The surface this nanobody covers on its target, a bacterial rhodanese domain-containing protein, runs from the end of one helix along a short strand and onto the face of a second helix, with neighboring loops and another strand at its side. It is largely polar, with a few aliphatic side chains among the asparagines, serine and threonines, and some acidic residues in the loops.

The target sequence was: MIKTAGELIAEAQTQINCVDLVSAKTLYENAENPVIIDVREAKNAEKSKLKDSINISRGLIEMKIAKHCPDSETLILTHCGGGGRASLAALTLQKMGYTNVHAITATFDDIKNAFG

The starting nanobody was: QVQLVESGGGLVQPGGSLRLSCAASGFTLSDYLMIWVRQAPGKGPEWIAYILKLTARIRDDSTKGRFTISRDNAKNTLYLQMTSLKPEDTALYYCARDGGTVEPYAYRGPGTQVTVSS

This is the structural model for those sequences.
Amino acid sequence: MIKTAGELIAEAQTQINCVDLVSAKTLYENAENPVIIDVREAKNAEKSKLKDSINISRGLIEMKIAKHCPDSETLILTHCGGGGRASLAALTLQKMGYTNVHAITATFDDIKNAFG
Amino acid sequence: QVQLVESGGGLVQPGGSLRLSCAASGFTLSDYLMIWVRQAPGKGPEWIAYILKLTARIRDDSTKGRFTISRDNAKNTLYLQMTSLKPEDTALYYCARDGGTVEPYAYRGPGTQVTVSS
Repeated sequence: MIKTAGELIAEAQTQINCVDLVSAKTLYENAENPVIIDVREAKNAEKSKLKDSINISRGLIEMKIAKHCPDSETLILTHCGGGGRASLAALTLQKMGYTNVHAITATFDDIKNAFG
Repeated sequence: QVQLVESGGGLVQPGGSLRLSCAASGFTLSDYLMIWVRQAPGKGPEWIAYILKLTARIRDDSTKGRFTISRDNAKNTLYLQMTSLKPEDTALYYCARDGGTVEPYAYRGPGTQVTVSS
């Protein structure tokens, strides 16, 4: 039996910190050096992205994250279009040793409206 | 009904200790970002600690390892252990739940007063 994407994401979400939009803003506003990682494909970020976010497609997170986040305790918020890829990325980052990772489960449109 | 009720405050001498409790009902504590906030007279609210499913953090240098946040999931109760208390810790302490609504800090308790003086 092949696991669906939804089943895999739900499984990941039991092992990570998931935050809604309000909690994401609260964490972001109260951290000294927060980082938002947009794990969508580059073409989506080129069209519209959060001003202060860093775009690293989910498939490249392991290879590229260290130059942006060398400190394992950095507050990292992941987002994508709807939270699925963000959740998978957050799990991978935790496996790499990052200790302060949170996946935003809101849609990009809602995140963009709230963060600007 | 979401409710948060704090207890454990009081008058204590400098250097003393208190453990604050926040009893939650109407929701599961571990599913949300839970925050301890304090508000001194004439000052704005100060976020001091948070806890989420896998992460607990104390905010900063003002509490310098003197405060510890924890929770007991079986009792659905959040705690703030405070030691080496100073007069500047005098404030109303309340817990808040963030998330599940569009308003930040939408659910908070009435608070418990902590007064540190000789």

All structures and effects described here came from a structure prediction model, and real binding may differ. Residues are numbered sequentially along each chain, without an antibody numbering scheme.

In the starting model, the binder's CDR2 lay against the target strand around Asn17 and reached the loop residues Glu73 and Asn100. CDR1, CDR3 and framework residue Trp47 of the binder met the target helix that carries Ser23, Thr26, Leu27 and Asn30. Each mutant was made from the current lead and compared with it, beginning with this design.

T55D+G99S was predicted to bind far more weakly than the start. The binder's Thr55, in CDR2, had formed a hydrogen bond with target Asn17, while Gly99, in CDR3, had grazed target Asp20, Val22 and Ser23. The mutant could not be placed reliably on the target. A new charge beside the strand or a side chain where glycine had left room could each have been responsible.

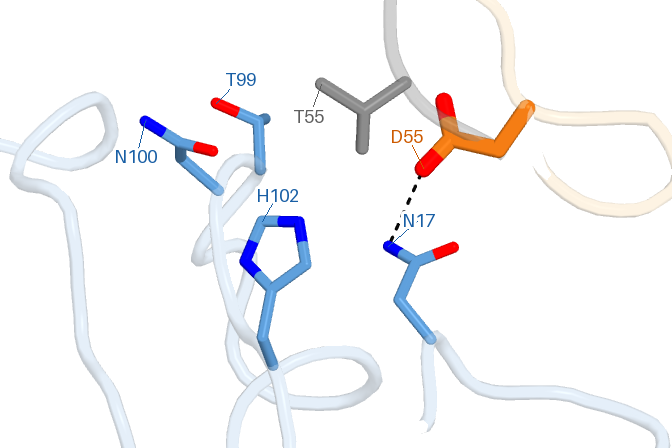
T55D, with the old side chain in gray, the new one in orange and target Asn17, Thr99, Asn100 and His102 in blue. Dashes in these pictures mark polar contacts in a single prediction; only those that persist from model to model count as bonds in the text.

G99I+Y105H came out far behind in the prediction. Both mutations lay in CDR3, where Gly99 sat close to the target helix and Tyr105 rested against target Thr26. No dependable binding arrangement emerged. Isoleucine may have crowded the helix or restricted a backbone shape open to glycine, though it was not tested alone.

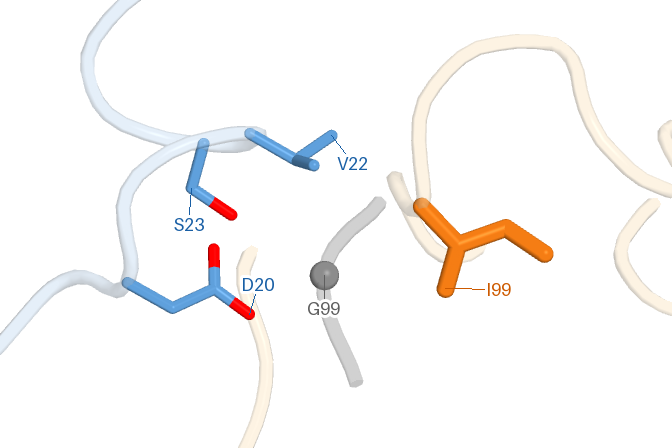
G99I beside target Asp20, Val22 and Ser23.

R57S was strongly disfavored by the calculation. Arg57 in CDR2 had made a salt bridge with target Glu73 and lain against target Asn100. Serine is uncharged and probably too short for either contact, which may be why the binder's position became uncertain.

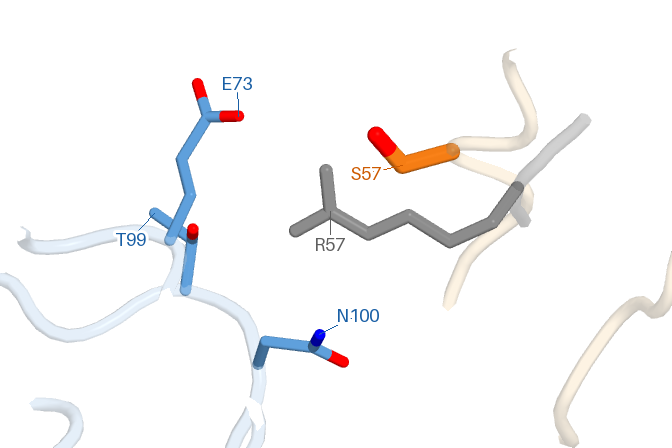
R57S, laid onto the earlier design's pose, with target Glu73, Thr99 and Asn100.

Y105H alone gave a poorer predicted binder. Histidine replaced the CDR3 tyrosine that had leaned on target Thr26, and the complex was no longer modelled with confidence. The smaller, more polar ring may have covered the threonine less well. The setback was milder than with G99I+Y105H, suggesting that the isoleucine had added a cost of its own.

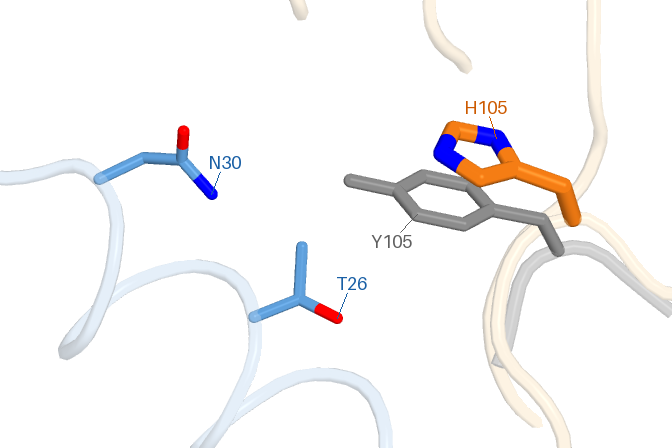
Y105H near target Thr26 and Asn30.

L54A was predicted to be very harmful. The binder's Leu54, in CDR2, had packed against target Ile16 and Asn17 and made a backbone hydrogen bond to the latter. Alanine can in principle keep such a bond, yet the mutant found no convincing placement, so a lone methyl group was probably too little to seat this loop.

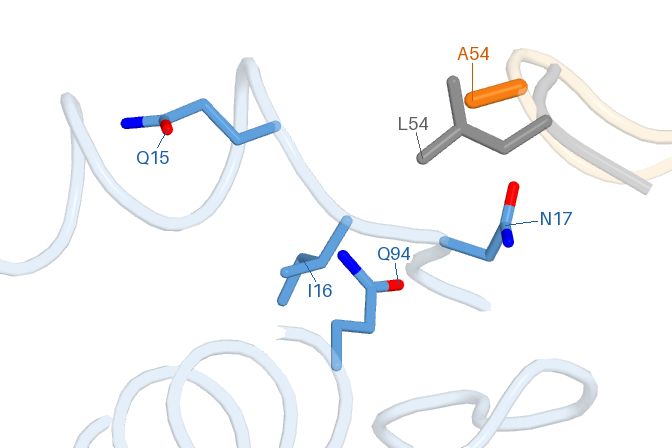
L54A with target Gln15, Ile16, Asn17 and Gln94.

The prediction put L52D+R57H far behind the current lead. In CDR2, Leu52 had covered target Asn17, Val19 and His102, and Arg57 had paired with target Glu73. The new contacts could not be read reliably. Aspartate brought a charge to a partly nonpolar patch, and histidine lacked arginine's reach and dependable positive charge, so either could have hurt.

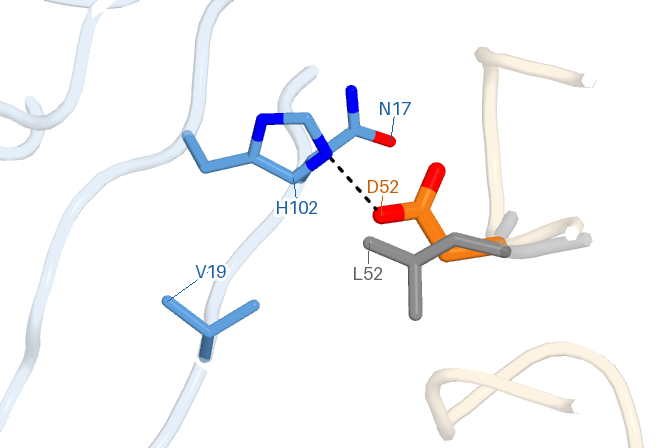
L52D facing target Asn17, Val19 and His102.

L54F+T101E was a much poorer predicted binder. A rigid ring replaced the binder leucine next to target Ile16, and an acid replaced CDR3 Thr101, which had only brushed target Val22. Crowding by the ring and repulsion from nearby target Asp20 were both plausible, but there was no trustworthy structure in which to check them.

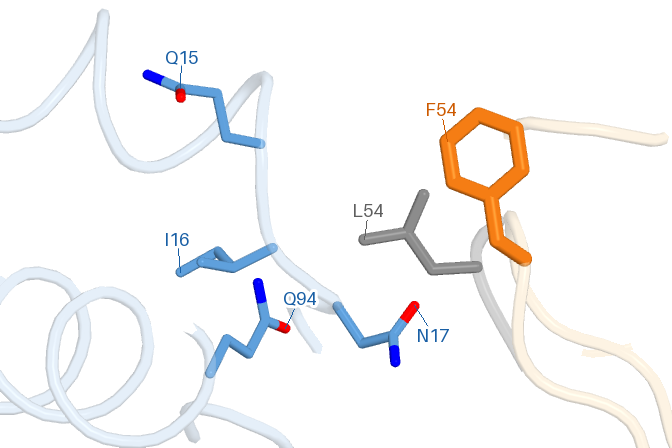
L54F, superposed on the earlier design's pose, with target Gln15, Ile16, Asn17 and Gln94.

The calculation heavily disfavored R57Y+P104E. Tyrosine could not reproduce the binder arginine's salt bridge to target Glu73, and glutamate removed a CDR3 proline that had lightly touched target Val22 and may have stiffened the loop. The model did not settle on a clear complex, and the two effects could not be separated.

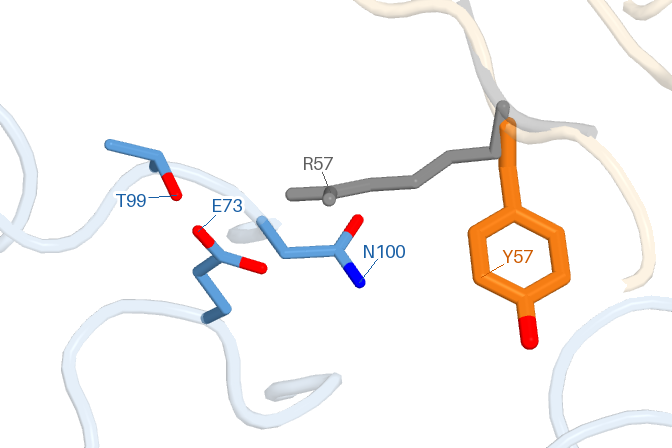
R57Y, overlaid on the earlier design's pose, with target Glu73, Thr99 and Asn100.

D98V was predicted to bind far more tightly and became the current lead. Asp98 in CDR3 had touched target Thr26 and hydrogen-bonded to it. Valine gave up that bond, kept the backbone hydrogen bond to target Ser23, and packed across Val22, Ser23 and Thr26 on the helix. The binder's Leu33 lost its contact with target Thr26. This helix face apparently suited a compact nonpolar group better than a carboxylate, which is costly to take out of water even when it makes a hydrogen bond.

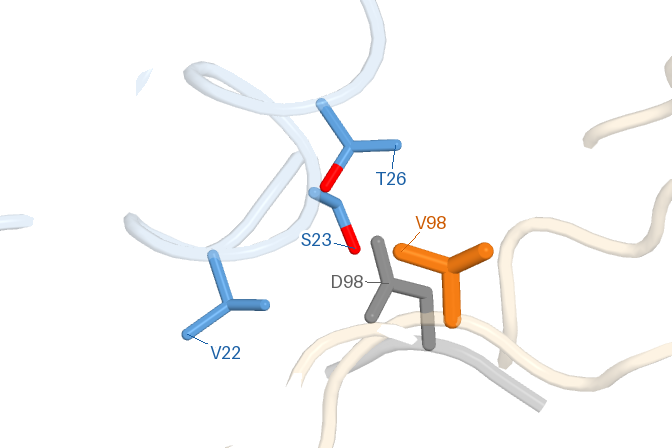
D98V against target Val22, Ser23 and Thr26.

L54T came out ahead in the prediction and was carried forward with Val98. The binder leucine had been touching target Gln15, Ile16 and Asn17. Threonine kept the Ile16 contact and the backbone bond to Asn17, and added side-chain hydrogen bonds to target Asn17 and Gln94. Nearby, binder Lys53 gained a backbone bond to target Asn17, while binder Thr55 bonded to the backbone of target Thr99 and met Asn100. Contacts from binder Leu52 to target Val19 and from binder Tyr105 to target Thr26 were lost. A shorter, beta-branched residue may have let CDR2 sit closer to the strand.

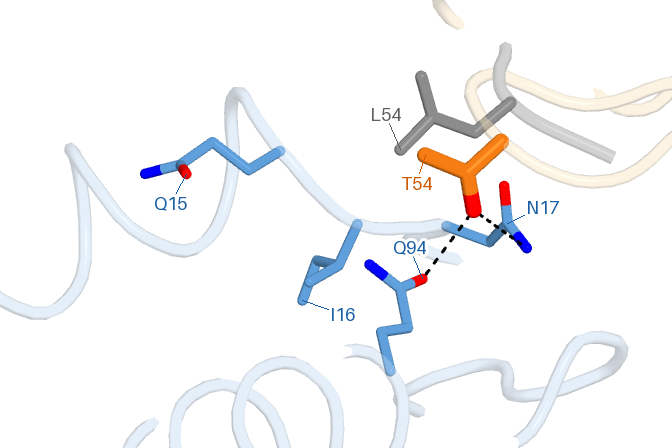
L54T among target Gln15, Ile16, Asn17 and Gln94.

T54V+T101S was favored by the calculation, and both mutations entered the current lead. The binder's Val54 retained the contact with target Ile16 and the backbone bond to Asn17, but lost threonine's two side-chain hydrogen bonds. Ser101 in CDR3 skimmed target Val22 just as threonine had. These contacts did not explain the gain, and neither mutation could be credited alone, although the hydroxyl at position 54 was evidently dispensable.

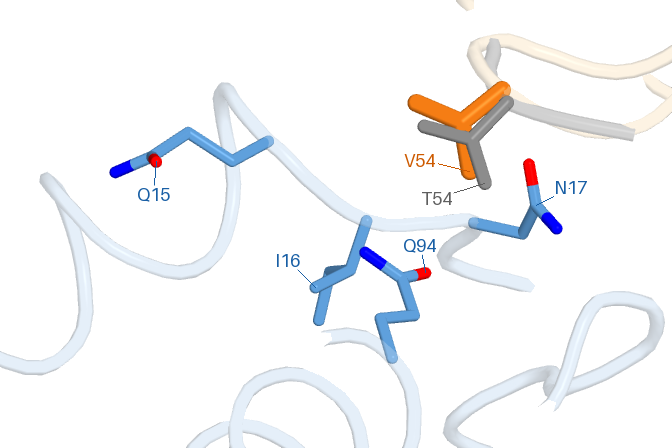
T54V beside target Gln15, Ile16, Asn17 and Gln94.

R57Q was predicted to bind more weakly. In the current lead, the binder's Arg57 lay against target Asn100 and no longer formed a salt bridge with target Glu73. Glutamine made only glancing contact with either, while binder Thr55 picked up target His102. Looser packing and the loss of a positive charge near the glutamate were the likely costs.

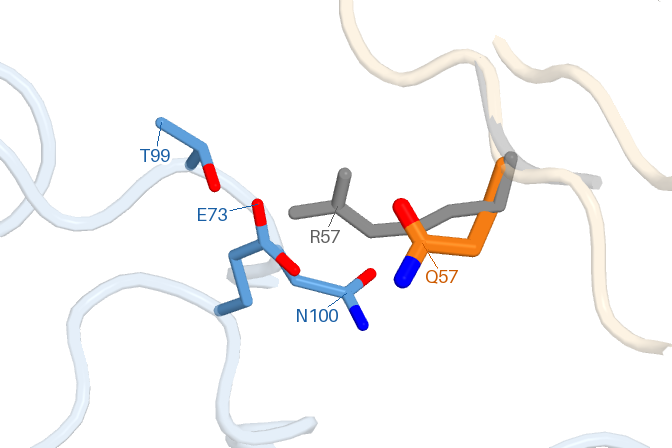
R57Q near target Glu73, Thr99 and Asn100.

The prediction found V98T harmful. Threonine preserved the binder's backbone hydrogen bond to target Ser23 but lost valine's packing against Val22, Ser23 and Thr26 of the target. Since the two side chains have nearly the same shape, the comparison pointed to nonpolar character as what mattered here.

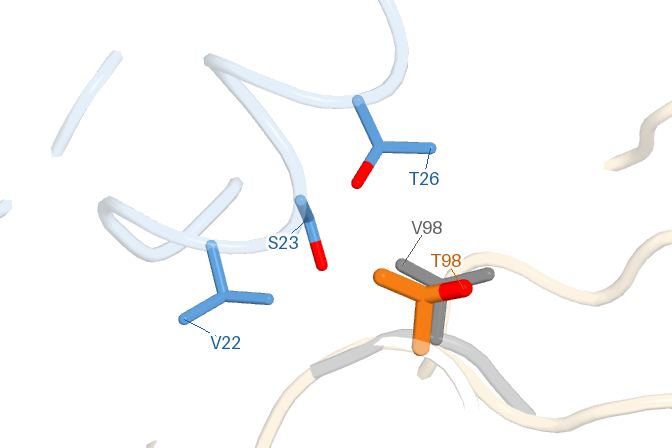
V98T facing target Val22, Ser23 and Thr26.

V54I+V98Q made a far poorer predicted binder. The binder's Ile54 kept its backbone bond and spread from target Ile16 onto Gln15, Asn17 and Gln94. In CDR3, Gln98 touched and hydrogen-bonded to target Thr26 but lost Val22 and Ser23, backbone bond included, and binder Pro104 also came away from target Val22. The damage at the helix seemed the likelier cause, leaving isoleucine's own effect unresolved.

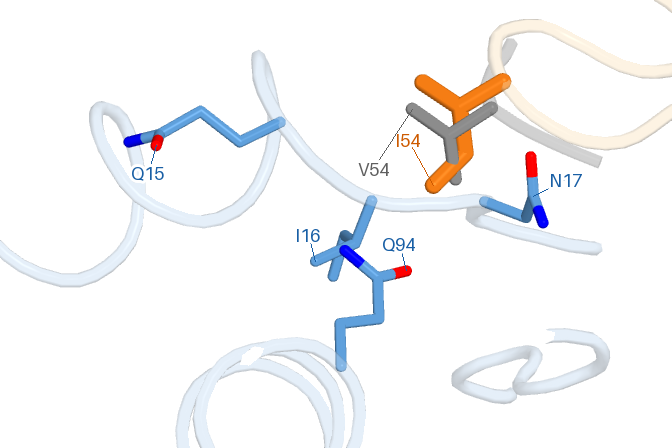
V54I with target Gln15, Ile16, Asn17 and Gln94.

L33Y+G99L was predicted to bind much more weakly. Leu33 in CDR1 had packed against target Ser23 and Leu27, with the binder's Gly99 close to the start of the same helix. Both replacements were larger, and the resulting complex was too uncertain to interpret. There may have been no room for one or both.

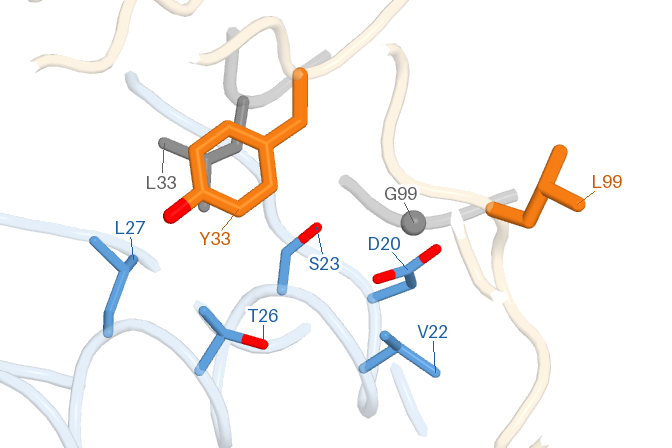
L33Y+G99L along target Asp20, Val22, Ser23, Thr26 and Leu27.

T55V+V98Q fell far behind in the prediction. The binder's Val55 touched target Asn17, Asn100 and His102 but lacked the hydroxyl that had bonded to Asn17 and the Thr99 backbone. Binder Gln98 touched target Ser23 and Thr26 without the backbone bond, and neither it nor binder Pro104 packed against target Val22. A new salt bridge from binder Lys64 to target Glu73 did not compensate. Both mutations removed interactions, so both may have contributed.

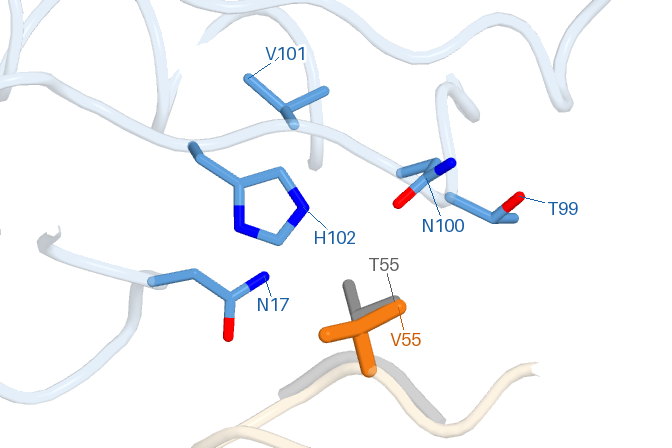
T55V with target Asn17, Thr99, Asn100, Val101 and His102.

V54H was disfavored by the calculation. The binder's histidine kept the contact with target Ile16 and the backbone bond to Asn17, and also reached target Gln15 and hydrogen-bonded to the backbone of Thr14. However, binder Lys53 lost its backbone bond to target Asn17. The ring may have gained its contacts at the expense of the loop's fit along the strand.

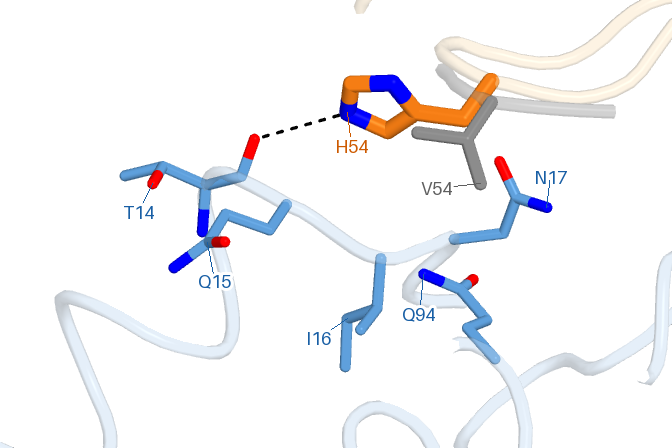
V54H beside target Thr14, Gln15, Ile16, Asn17 and Gln94.

R57K was predicted to be harmless, about level with the current lead, which kept its arginine. The binder's lysine traded packing against target Asn100 for a salt bridge with target Glu73. Together with the serine and glutamine results, this suggested that a long, positively charged side chain mattered more than either particular contact.

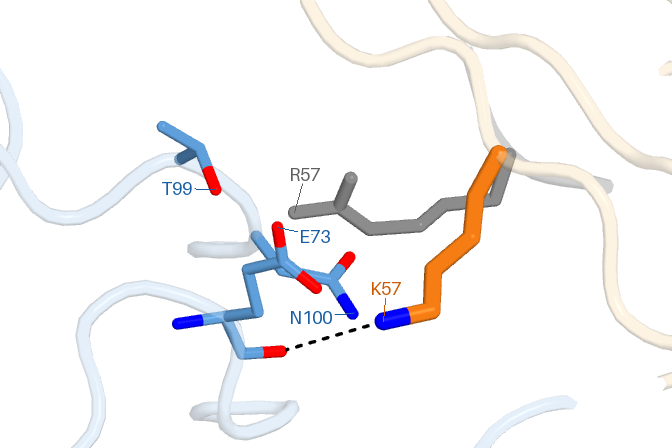
R57K with target Glu73, Thr99 and Asn100.

T55N+S101R was predicted to be strongly harmful. The binder's Asn55 held the bond to the backbone of target Thr99 but lost the bond to Asn17 and the contact with Asn100, although binder Val54 now touched target Asn17. Arg101 in CDR3 still only grazed target Val22, yet binder Val98 lost its backbone bond to target Ser23 and binder Pro104 lost its packing against target Val22. Both loops were disturbed, so the blame could not be assigned to one mutation.

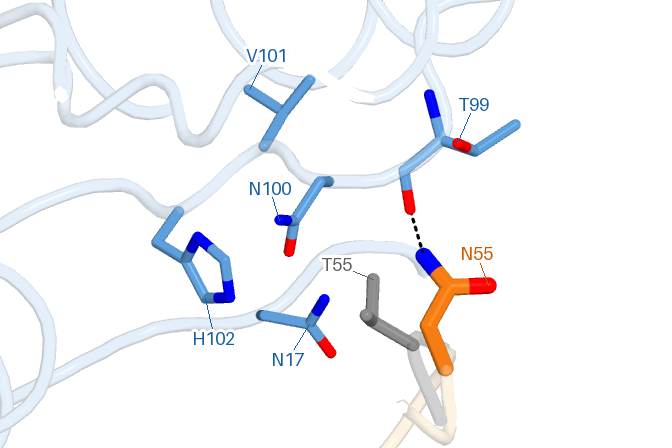
T55N among target Asn17, Thr99, Asn100, Val101 and His102.

The best design overall carried L54V+D98V+T101S relative to the start. It was a far better predicted binder than the starting nanobody, and its interface was modelled with confidence.

Its sequence was: QVQLVESGGGLVQPGGSLRLSCAASGFTLSDYLMIWVRQAPGKGPEWIAYILKVTARIRDDSTKGRFTISRDNAKNTLYLQMTSLKPEDTALYYCARVGGSVEPYAYRGPGTQVTVSS

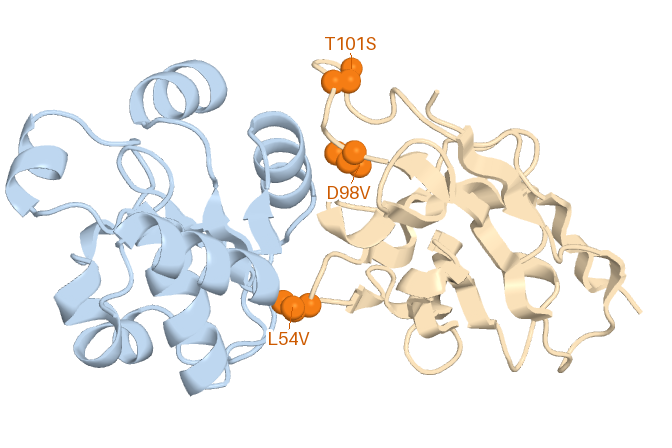
The whole final complex, with the target in pale blue, the binder in pale orange and the side chains that differ from the start as orange spheres.

At the target helix, the predictions favored a compact nonpolar residue at binder position 98, where valine covered target Val22, Ser23 and Thr26 and outperformed both aspartate and threonine. Binder Leu33, Trp47, Tyr50, Arg59 and Pro104 completed the cover of this helix, and the backbone of binder Gly100 bonded to target Asp20. Tyrosine was preferred to histidine at binder position 105. Keeping the binder's Gly99 also looked prudent, though it was only ever replaced alongside another mutation.

At the target strand, the predictions favored a CDR2 that held target Asn17 through the backbones of binder residues 53 and 54, with Leu52 packed alongside. Position 54 did best with a small beta-branched side chain, valine or threonine, position 55 with a threonine bridging target Asn17 and Thr99, and position 57 with arginine or lysine near target Glu73 and Asn100. They disfavored alanine or a ring at 54, loss of the positive charge at 57, polar groups at 98 and added bulk against the helix, with the evidence on bulk resting on paired mutations. Extra side-chain contacts did not rescue any mutant that lost a backbone hydrogen bond to target Asn17 or Ser23.